# Fitting an antibody Fv to a phosphatase-like domain

The target is the phosphatase-like domain of a beta-lactamase hydrolase-like protein: MFRTLDDGLLVSPQITTADVAEAARLGVKLIINNRPEGEEPGQPSGDEIAAAAAGHGIAYVAIPVTHAGFSMPQLDATIDAIAAAQGPILAYCRSGTRSTLLWALARAKQGDAPDDLAGKAAEAGYDLSPIRVMLDSLSAR

The starting antibody Fv is: VH: EVQLQQSGAELVKPGASVKLSCTSSGFTNTLYLYQWVKQRPEEGLEWIGRILHDNGKVKYDPKFQGKATITVDTSSNTAYLQLNSLTSEDTALYYCTRIYPGDDTLYLYWGQGTLVTVSA VL: DIQMTQSPASLSASVGETVTITCRASGNIKKAVSWFQQKQGKSPQLLVYSASKLADGVPSRFSGSGSGTQYSLKINSLQPEDFGTYYCQHDYSKVATFGGGTKLEIK

The site joins a target loop around His67 and Phe70, a nonpolar patch including Leu75, Val133 and Met134, and a polar flank with Asp115 and Asp127. Numbering is sequential along each chain; antibody residues are marked heavy-chain or light-chain, and all others are the target's. Every structure and outcome here is a model's prediction, and real binding may differ. Each candidate is built on the incumbent, the best design so far, and compared with it.

## The edges of the site

Heavy-chain Thr30 rests on Gly69 and Phe70, while heavy-chain Lys57 grazes Ser137. If we swap in T30V/K57N, does the predicted grip change? Yes, it improves, and this candidate becomes the incumbent. The valine also reaches Ala68, the asparagine hydrogen-bonds to the Ser137 backbone, and heavy-chain Leu31 gains packing on Phe70. Either replacement could be responsible.

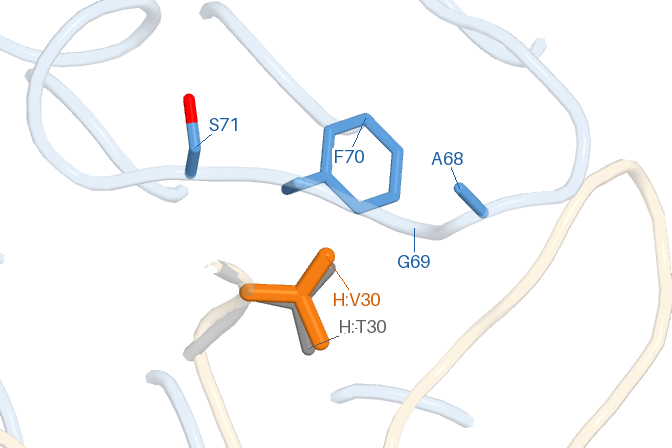
Heavy-chain T30V beside Ala68, Gly69 and Phe70, with the old side chain gray, the new one orange and target residues blue. Here and below, any dashes link polar atoms that lie close in one sampled model; the discussion ignores those that don't recur across predictions.

Light-chain Lys94 has no lasting target contact. Should we worry about K94P? No, predicted binding is about the same, and the incumbent stays. The proline packs on Arg141, apparently too peripheral a contact to matter.

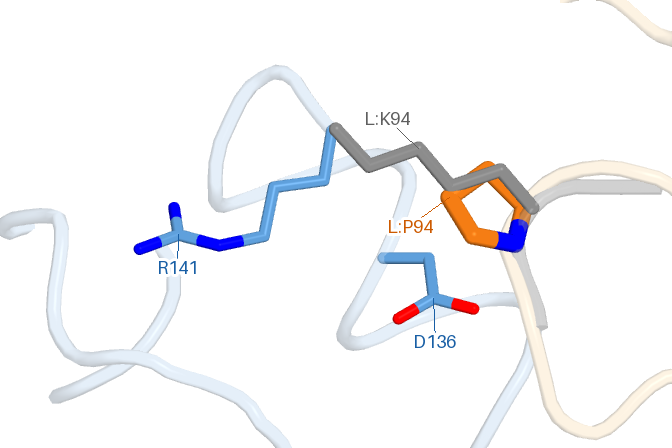
Light-chain K94P with Asp136 and Arg141.

## The nonpolar patch and its neighbors

Heavy-chain Leu31 shares a backbone hydrogen bond with Phe70 and nestles among Met72, Leu75 and Met134. Heavy-chain Leu33 covers Val133 and Met134, Asn57 bonds to target Ser137, and heavy-chain Tyr100 skims Ala68. Where does heavy-chain L31I/L33V/N57R/Y100Q land against the incumbent? Below it, by prediction. The isoleucine adds Leu105, the arginine bonds to the Ser137 and Leu138 backbone, and the glutamine to that of Ala68. But the shorter valine loses Val133, which may outweigh those gains.

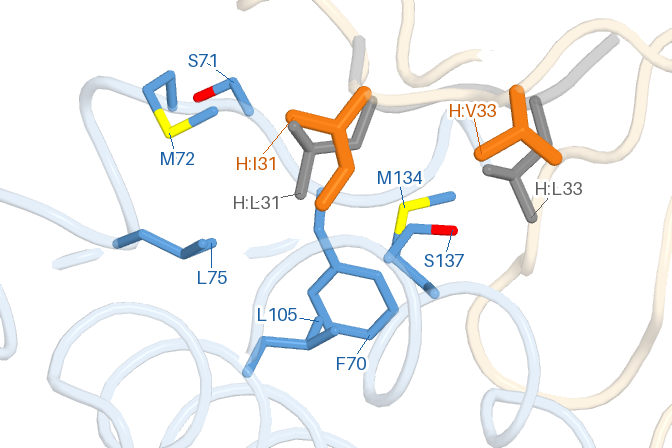
Heavy-chain L31I/L33V among Phe70, Met72, Leu75, Leu105 and Met134.

Heavy-chain Arg50 touches Val133 and bonds to Ser137, heavy-chain Asp54 meets Met72, heavy-chain Gly102 brushes His67 and Phe70, and light-chain Tyr49 lies on Pro130. True or false: heavy-chain R50V/D54E/G102L with light-chain Y49R strengthens binding? False; predicted binding is much weaker. Packing on Val133 and Pro130 fades at the replaced positions, the arginine's bond to Ser137 goes, and light-chain Lys53 loses its salt bridge to Asp127. The leucine takes over packing on His67 from heavy-chain Asp103, perhaps crowding the loop.

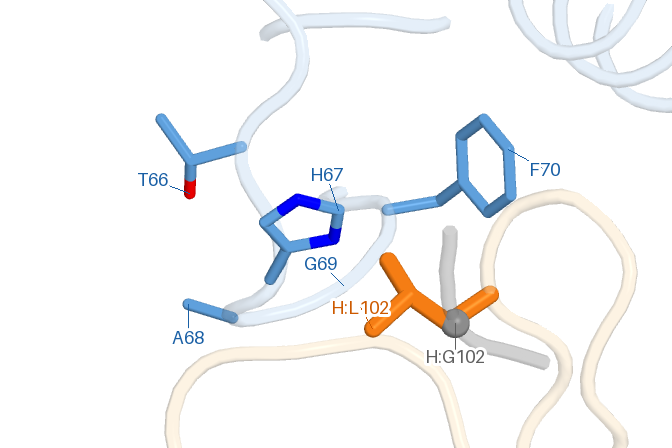
Heavy-chain G102L beside the loop from Thr66 to Phe70.

Heavy-chain Val30 lies along Ala68 to Phe70, and heavy-chain Asp54 against Met72. Light-chain Ser50 bonds to Ser129, while light-chain Tyr92 bonds to Asp115 and packs on Arg132. Is heavy-chain V30T/D54R with light-chain S50T/Y92G a stronger binder? No, it is predicted to be far weaker. The glycine gives up the tyrosine's contacts, the Ser129 bond disappears, and heavy-chain Thr30 and Leu31 both lose packing. Support probably erodes on both sides of the site.

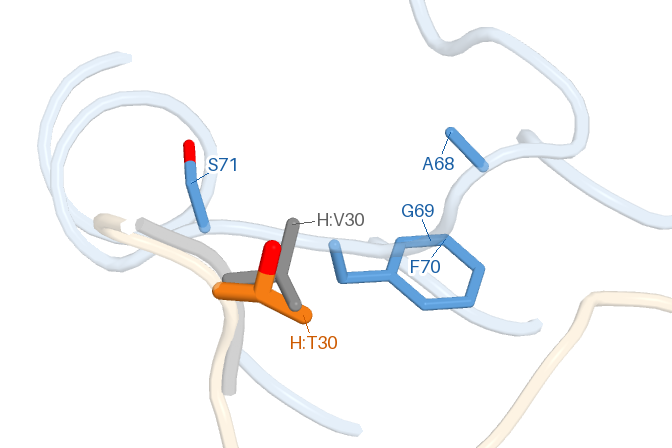
Heavy-chain V30T with Ala68, Gly69, Phe70 and Ser71.

## The first and third heavy-chain loops

Heavy-chain Ile99 only grazes Met134. Does I99L change the hold on the target? Not really, in the model, so the incumbent stays. The leucine packs on Val133, but light-chain Tyr92 loses its bond to Asp115, and the effects may cancel.

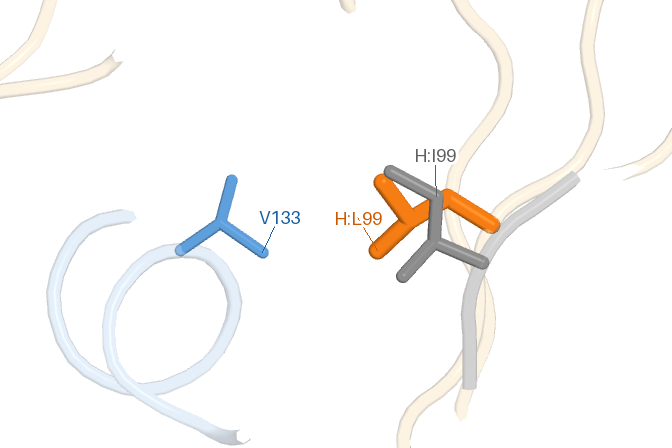
Heavy-chain I99L with Val133.

Heavy-chain Val30 still spans Ala68, Gly69 and Phe70. Is V30L cause for concern? Yes, binding is predicted to worsen. The leucine packs only on Gly69, and neighboring heavy-chain Leu31 slips off Phe70 and Ser71. A bulkier side chain likely keeps the two loops from settling together.

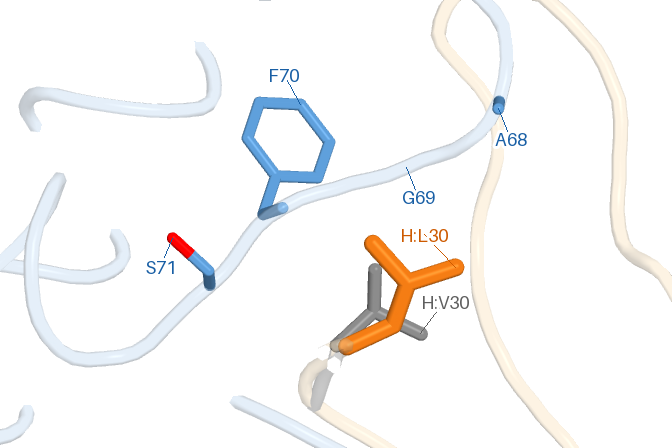
Heavy-chain V30L beside the stretch from Ala68 to Ser71.

Heavy-chain Leu106 makes glancing contact with Pro130. Where does L106H fall relative to the incumbent? Its predicted binding falls below. The histidine has no stable target contact, but so small a change hardly explains the result. Perhaps the leucine supports the antibody's own loop.

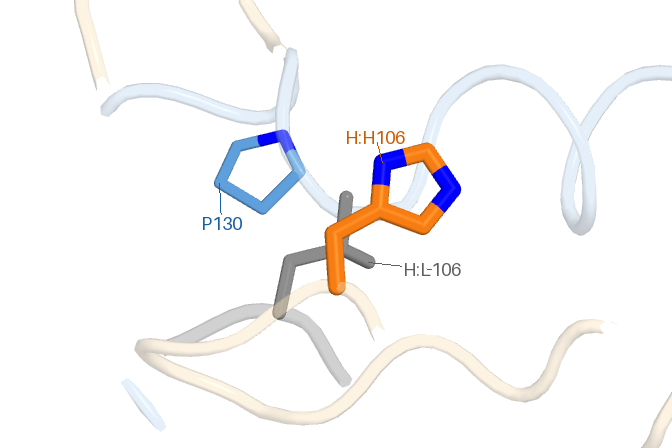
Heavy-chain L106H with Pro130.

Heavy-chain Tyr32 and Tyr100 lightly touch target Met134 and Ala68, respectively, while light-chain Ala32 and Lys94 make no consistent contact. True or false: heavy-chain Y32F/Y100Q with light-chain A32V/K94P strengthens binding? True, predicted binding improves, and all four replacements carry forward. The glutamine bonds to the Ala68 backbone, heavy-chain Tyr107 packs on Ala68, and the valine meets Arg132. The phenylalanine and proline add no contacts, so the glutamine and valine are plausible contributors, though neither is tested alone.

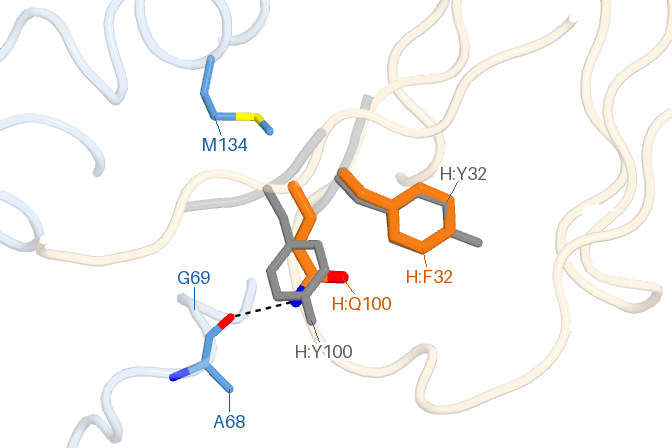
Heavy-chain Y32F/Y100Q with Ala68, Gly69 and Met134.

## The His67 loop and the light-chain flank

Heavy-chain Phe32 skims Met134, and heavy-chain Gly102 sits close to the His67 loop, Leu101 and Ile131. Light-chain Ser50 and Tyr92 bond to target Ser129 and Asp115. Does heavy-chain F32W/G102Y with light-chain S50G/Y92L bind more strongly? No, the model makes it weaker. Both light-chain hydrogen bonds vanish, though the leucine still covers Arg132. The new tyrosine packs on His67 while heavy-chain Asp103 loses its hold there, again suggesting crowding.

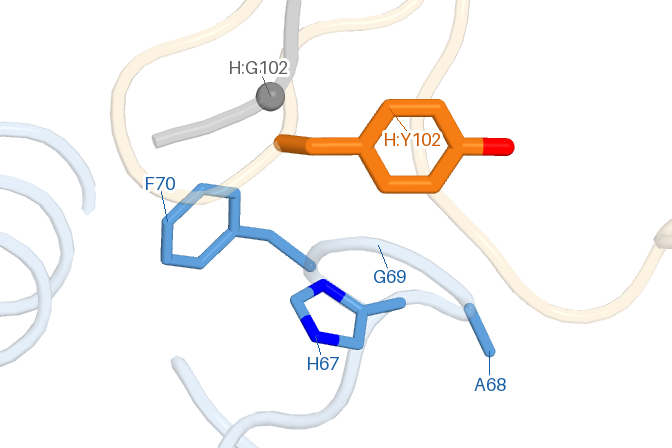
Heavy-chain G102Y with His67, Ala68, Gly69 and Phe70.

In this incumbent, heavy-chain Val30 packs only on Gly69. If we swap in V30N, does anything change? Predicted binding is much the same, and valine stays. The asparagine touches Gly69 and Phe70, so compactness may matter more here than nonpolar character.

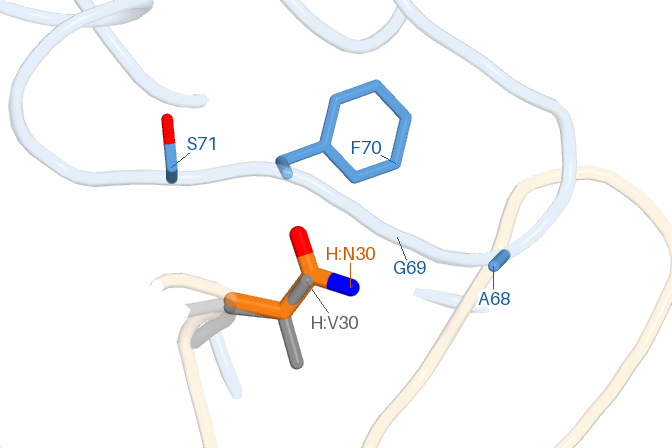
Heavy-chain V30N with Ala68, Gly69, Phe70 and Ser71.

Heavy-chain Lys59 brushes Arg141, and light-chain Lys31 brushes Ser129. Need we worry about heavy-chain K59A with light-chain K31S? No, they are expected to leave binding alone, and the incumbent stands. Neither new residue keeps a contact, suggesting that these lysines contribute little.

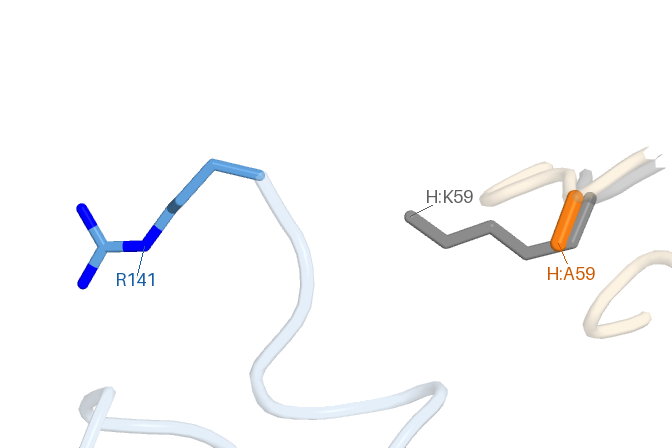
Heavy-chain K59A with Arg141.

Heavy-chain Gly102 lies near His67 through Phe70, with only faint contacts. Where does G102S land? Above the incumbent in predicted binding, so it takes over. The serine hydrogen-bonds to the His67 backbone, as does heavy-chain Tyr107, and heavy-chain Asp104 now packs on His67. This lone replacement earns the credit. A small hydroxyl seems to supply a bond without the crowding suspected for leucine and tyrosine.

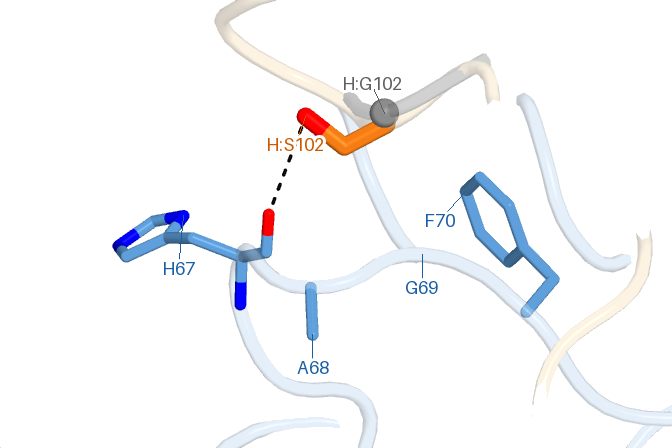
Heavy-chain G102S beside His67, Ala68, Gly69 and Phe70.

## The core and its polar surroundings

Heavy-chain Leu31 and Leu33 cover the patch of target Leu75, Val133 and Met134. Heavy-chain Asn57 bonds to Ser137, and light-chain Tyr49 now just grazes Pro130. True or false: heavy-chain L31V/L33V/N57V with light-chain Y49N strengthens binding? False; it is predicted to weaken. Heavy-chain Val31 trades Leu75 for Met72, heavy-chain Val33 misses Val133, and the Ser137 backbone bond goes. Heavy-chain Ser102 also loses its bond to His67, and heavy-chain Asp103 its salt bridge to Arg98. Shorter side chains may underfill the core and unsettle its surroundings.

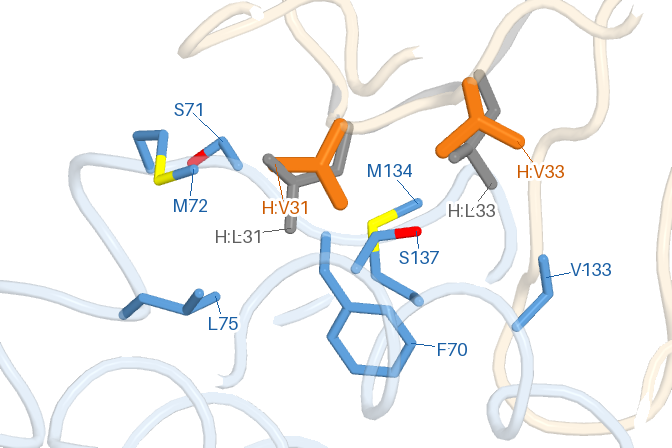
Heavy-chain L31V/L33V with Phe70, Met72, Leu75, Val133 and Met134.

Heavy-chain Leu31 packs on Phe70, Ser71, Leu75 and Met134, while heavy-chain Phe32 skims Met134. Heavy-chain Asp104 bonds to His67, and light-chain Ser50 to Ser129. Is heavy-chain L31Y/F32S/D104N with light-chain S50H the stronger binder? No, it is modelled as much weaker. The tyrosine reaches Leu138 and bonds to Lys109, but loses packing on Phe70. The Ser129 bond goes, as do those from heavy-chain positions 104 and 107 to His67. Extra reach apparently cannot repay these losses.

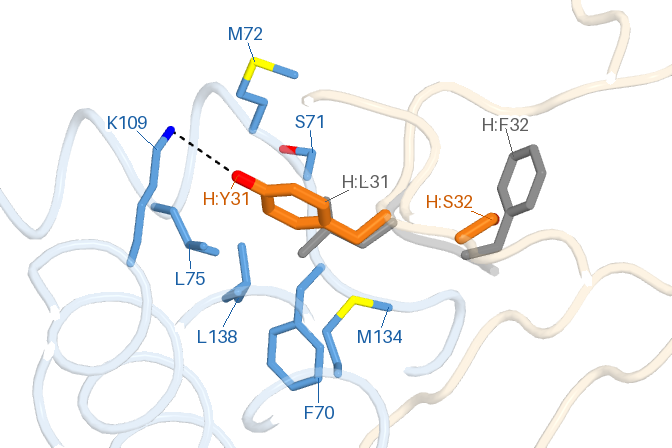
Heavy-chain L31Y/F32S with Phe70, Leu75, Lys109, Met134 and Leu138.

Heavy-chain Asp54 meets Met72, heavy-chain Asn57 bonds to Ser137, heavy-chain Asp103 bonds to His67 and pairs with Arg98, and light-chain Lys53 lies on Pro130. Does heavy-chain D54Y/N57M/D103Q with light-chain K53V alter the grip? Yes, the predicted hold drops sharply. The glutamine still hydrogen-bonds to Arg98 but, being neutral, cannot form a salt bridge, and it lets go of His67. The methionine exchanges the Ser137 bond for packing on Arg141, and the valine leaves Pro130. Lost charge pairing is one likely cost among several.

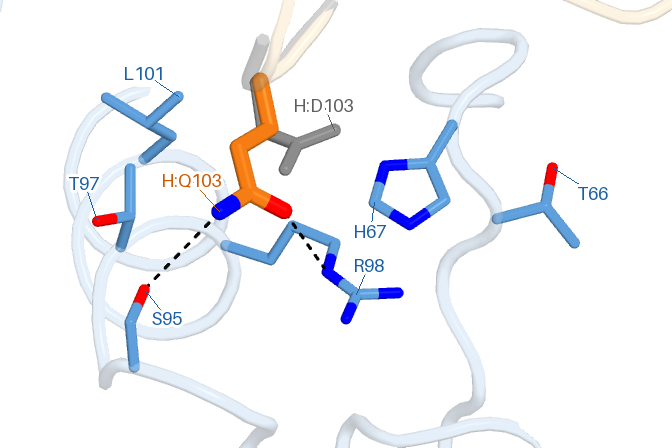
Heavy-chain D103Q with His67, Thr97, Arg98 and Leu101.

Heavy-chain Phe27 has only a light touch on Ala68. Should F27V worry us? No, computed binding is essentially unchanged, and the incumbent remains. The valine makes no lasting contact, so the ring probably adds little at the interface.

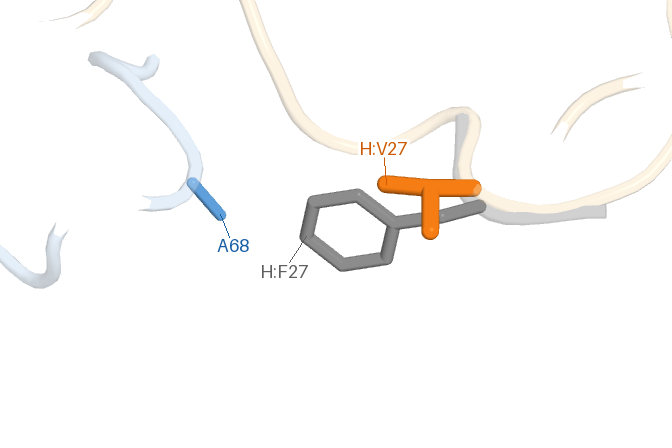
Heavy-chain F27V with Ala68.

## The whole interface

The best design carries heavy-chain T30V/Y32F/K57N/Y100Q/G102S and light-chain A32V/K94P. It is predicted to bind far better than the start, with a confidently modelled interface.

Its sequence is: VH: EVQLQQSGAELVKPGASVKLSCTSSGFTNVLFLYQWVKQRPEEGLEWIGRILHDNGNVKYDPKFQGKATITVDTSSNTAYLQLNSLTSEDTALYYCTRIQPSDDTLYLYWGQGTLVTVSA VL: DIQMTQSPASLSASVGETVTITCRASGNIKKVVSWFQQKQGKSPQLLVYSASKLADGVPSRFSGSGSGTQYSLKINSLQPEDFGTYYCQHDYSPVATFGGGTKLEIK

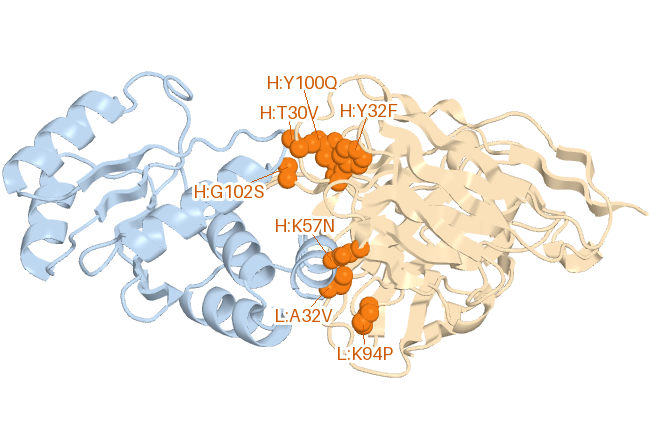
The final complex, with the target pale blue, the binder pale orange and side chains that differ from the start as orange spheres.

What does this target want? The predictions favor a nonpolar core, with heavy-chain Leu31, Leu33, Leu52 and Pro101 gathered around target Met134. Candidates that replace heavy-chain Leu31 or Leu33 all fare worse, though always with other changes present. Heavy-chain position 30 suits a compact residue such as valine or asparagine.

Around that core, they favor well-placed polar groups. Serine at heavy-chain 102, bonding to the His67 backbone, is the clearest single gain. Heavy-chain Gln100 and Asn57 bond to the target backbone at Ala68 and Ser137, heavy-chain Asp103, Asp104 and Tyr107 surround His67, and the heavy-chain Asp103 carboxylate pairs with Arg98. Light-chain Ser50 and Tyr92 offer hydroxyls to target Ser129 and Asp115, while light-chain Val32 packs on Arg132.

The predictions argue against leucine at heavy-chain 30 and histidine at heavy-chain 106. Less certainly, they disfavor bulk at heavy-chain 102, shortening the core leucines, and giving up hydrogen bonds or the Arg98 salt bridge for extra packing.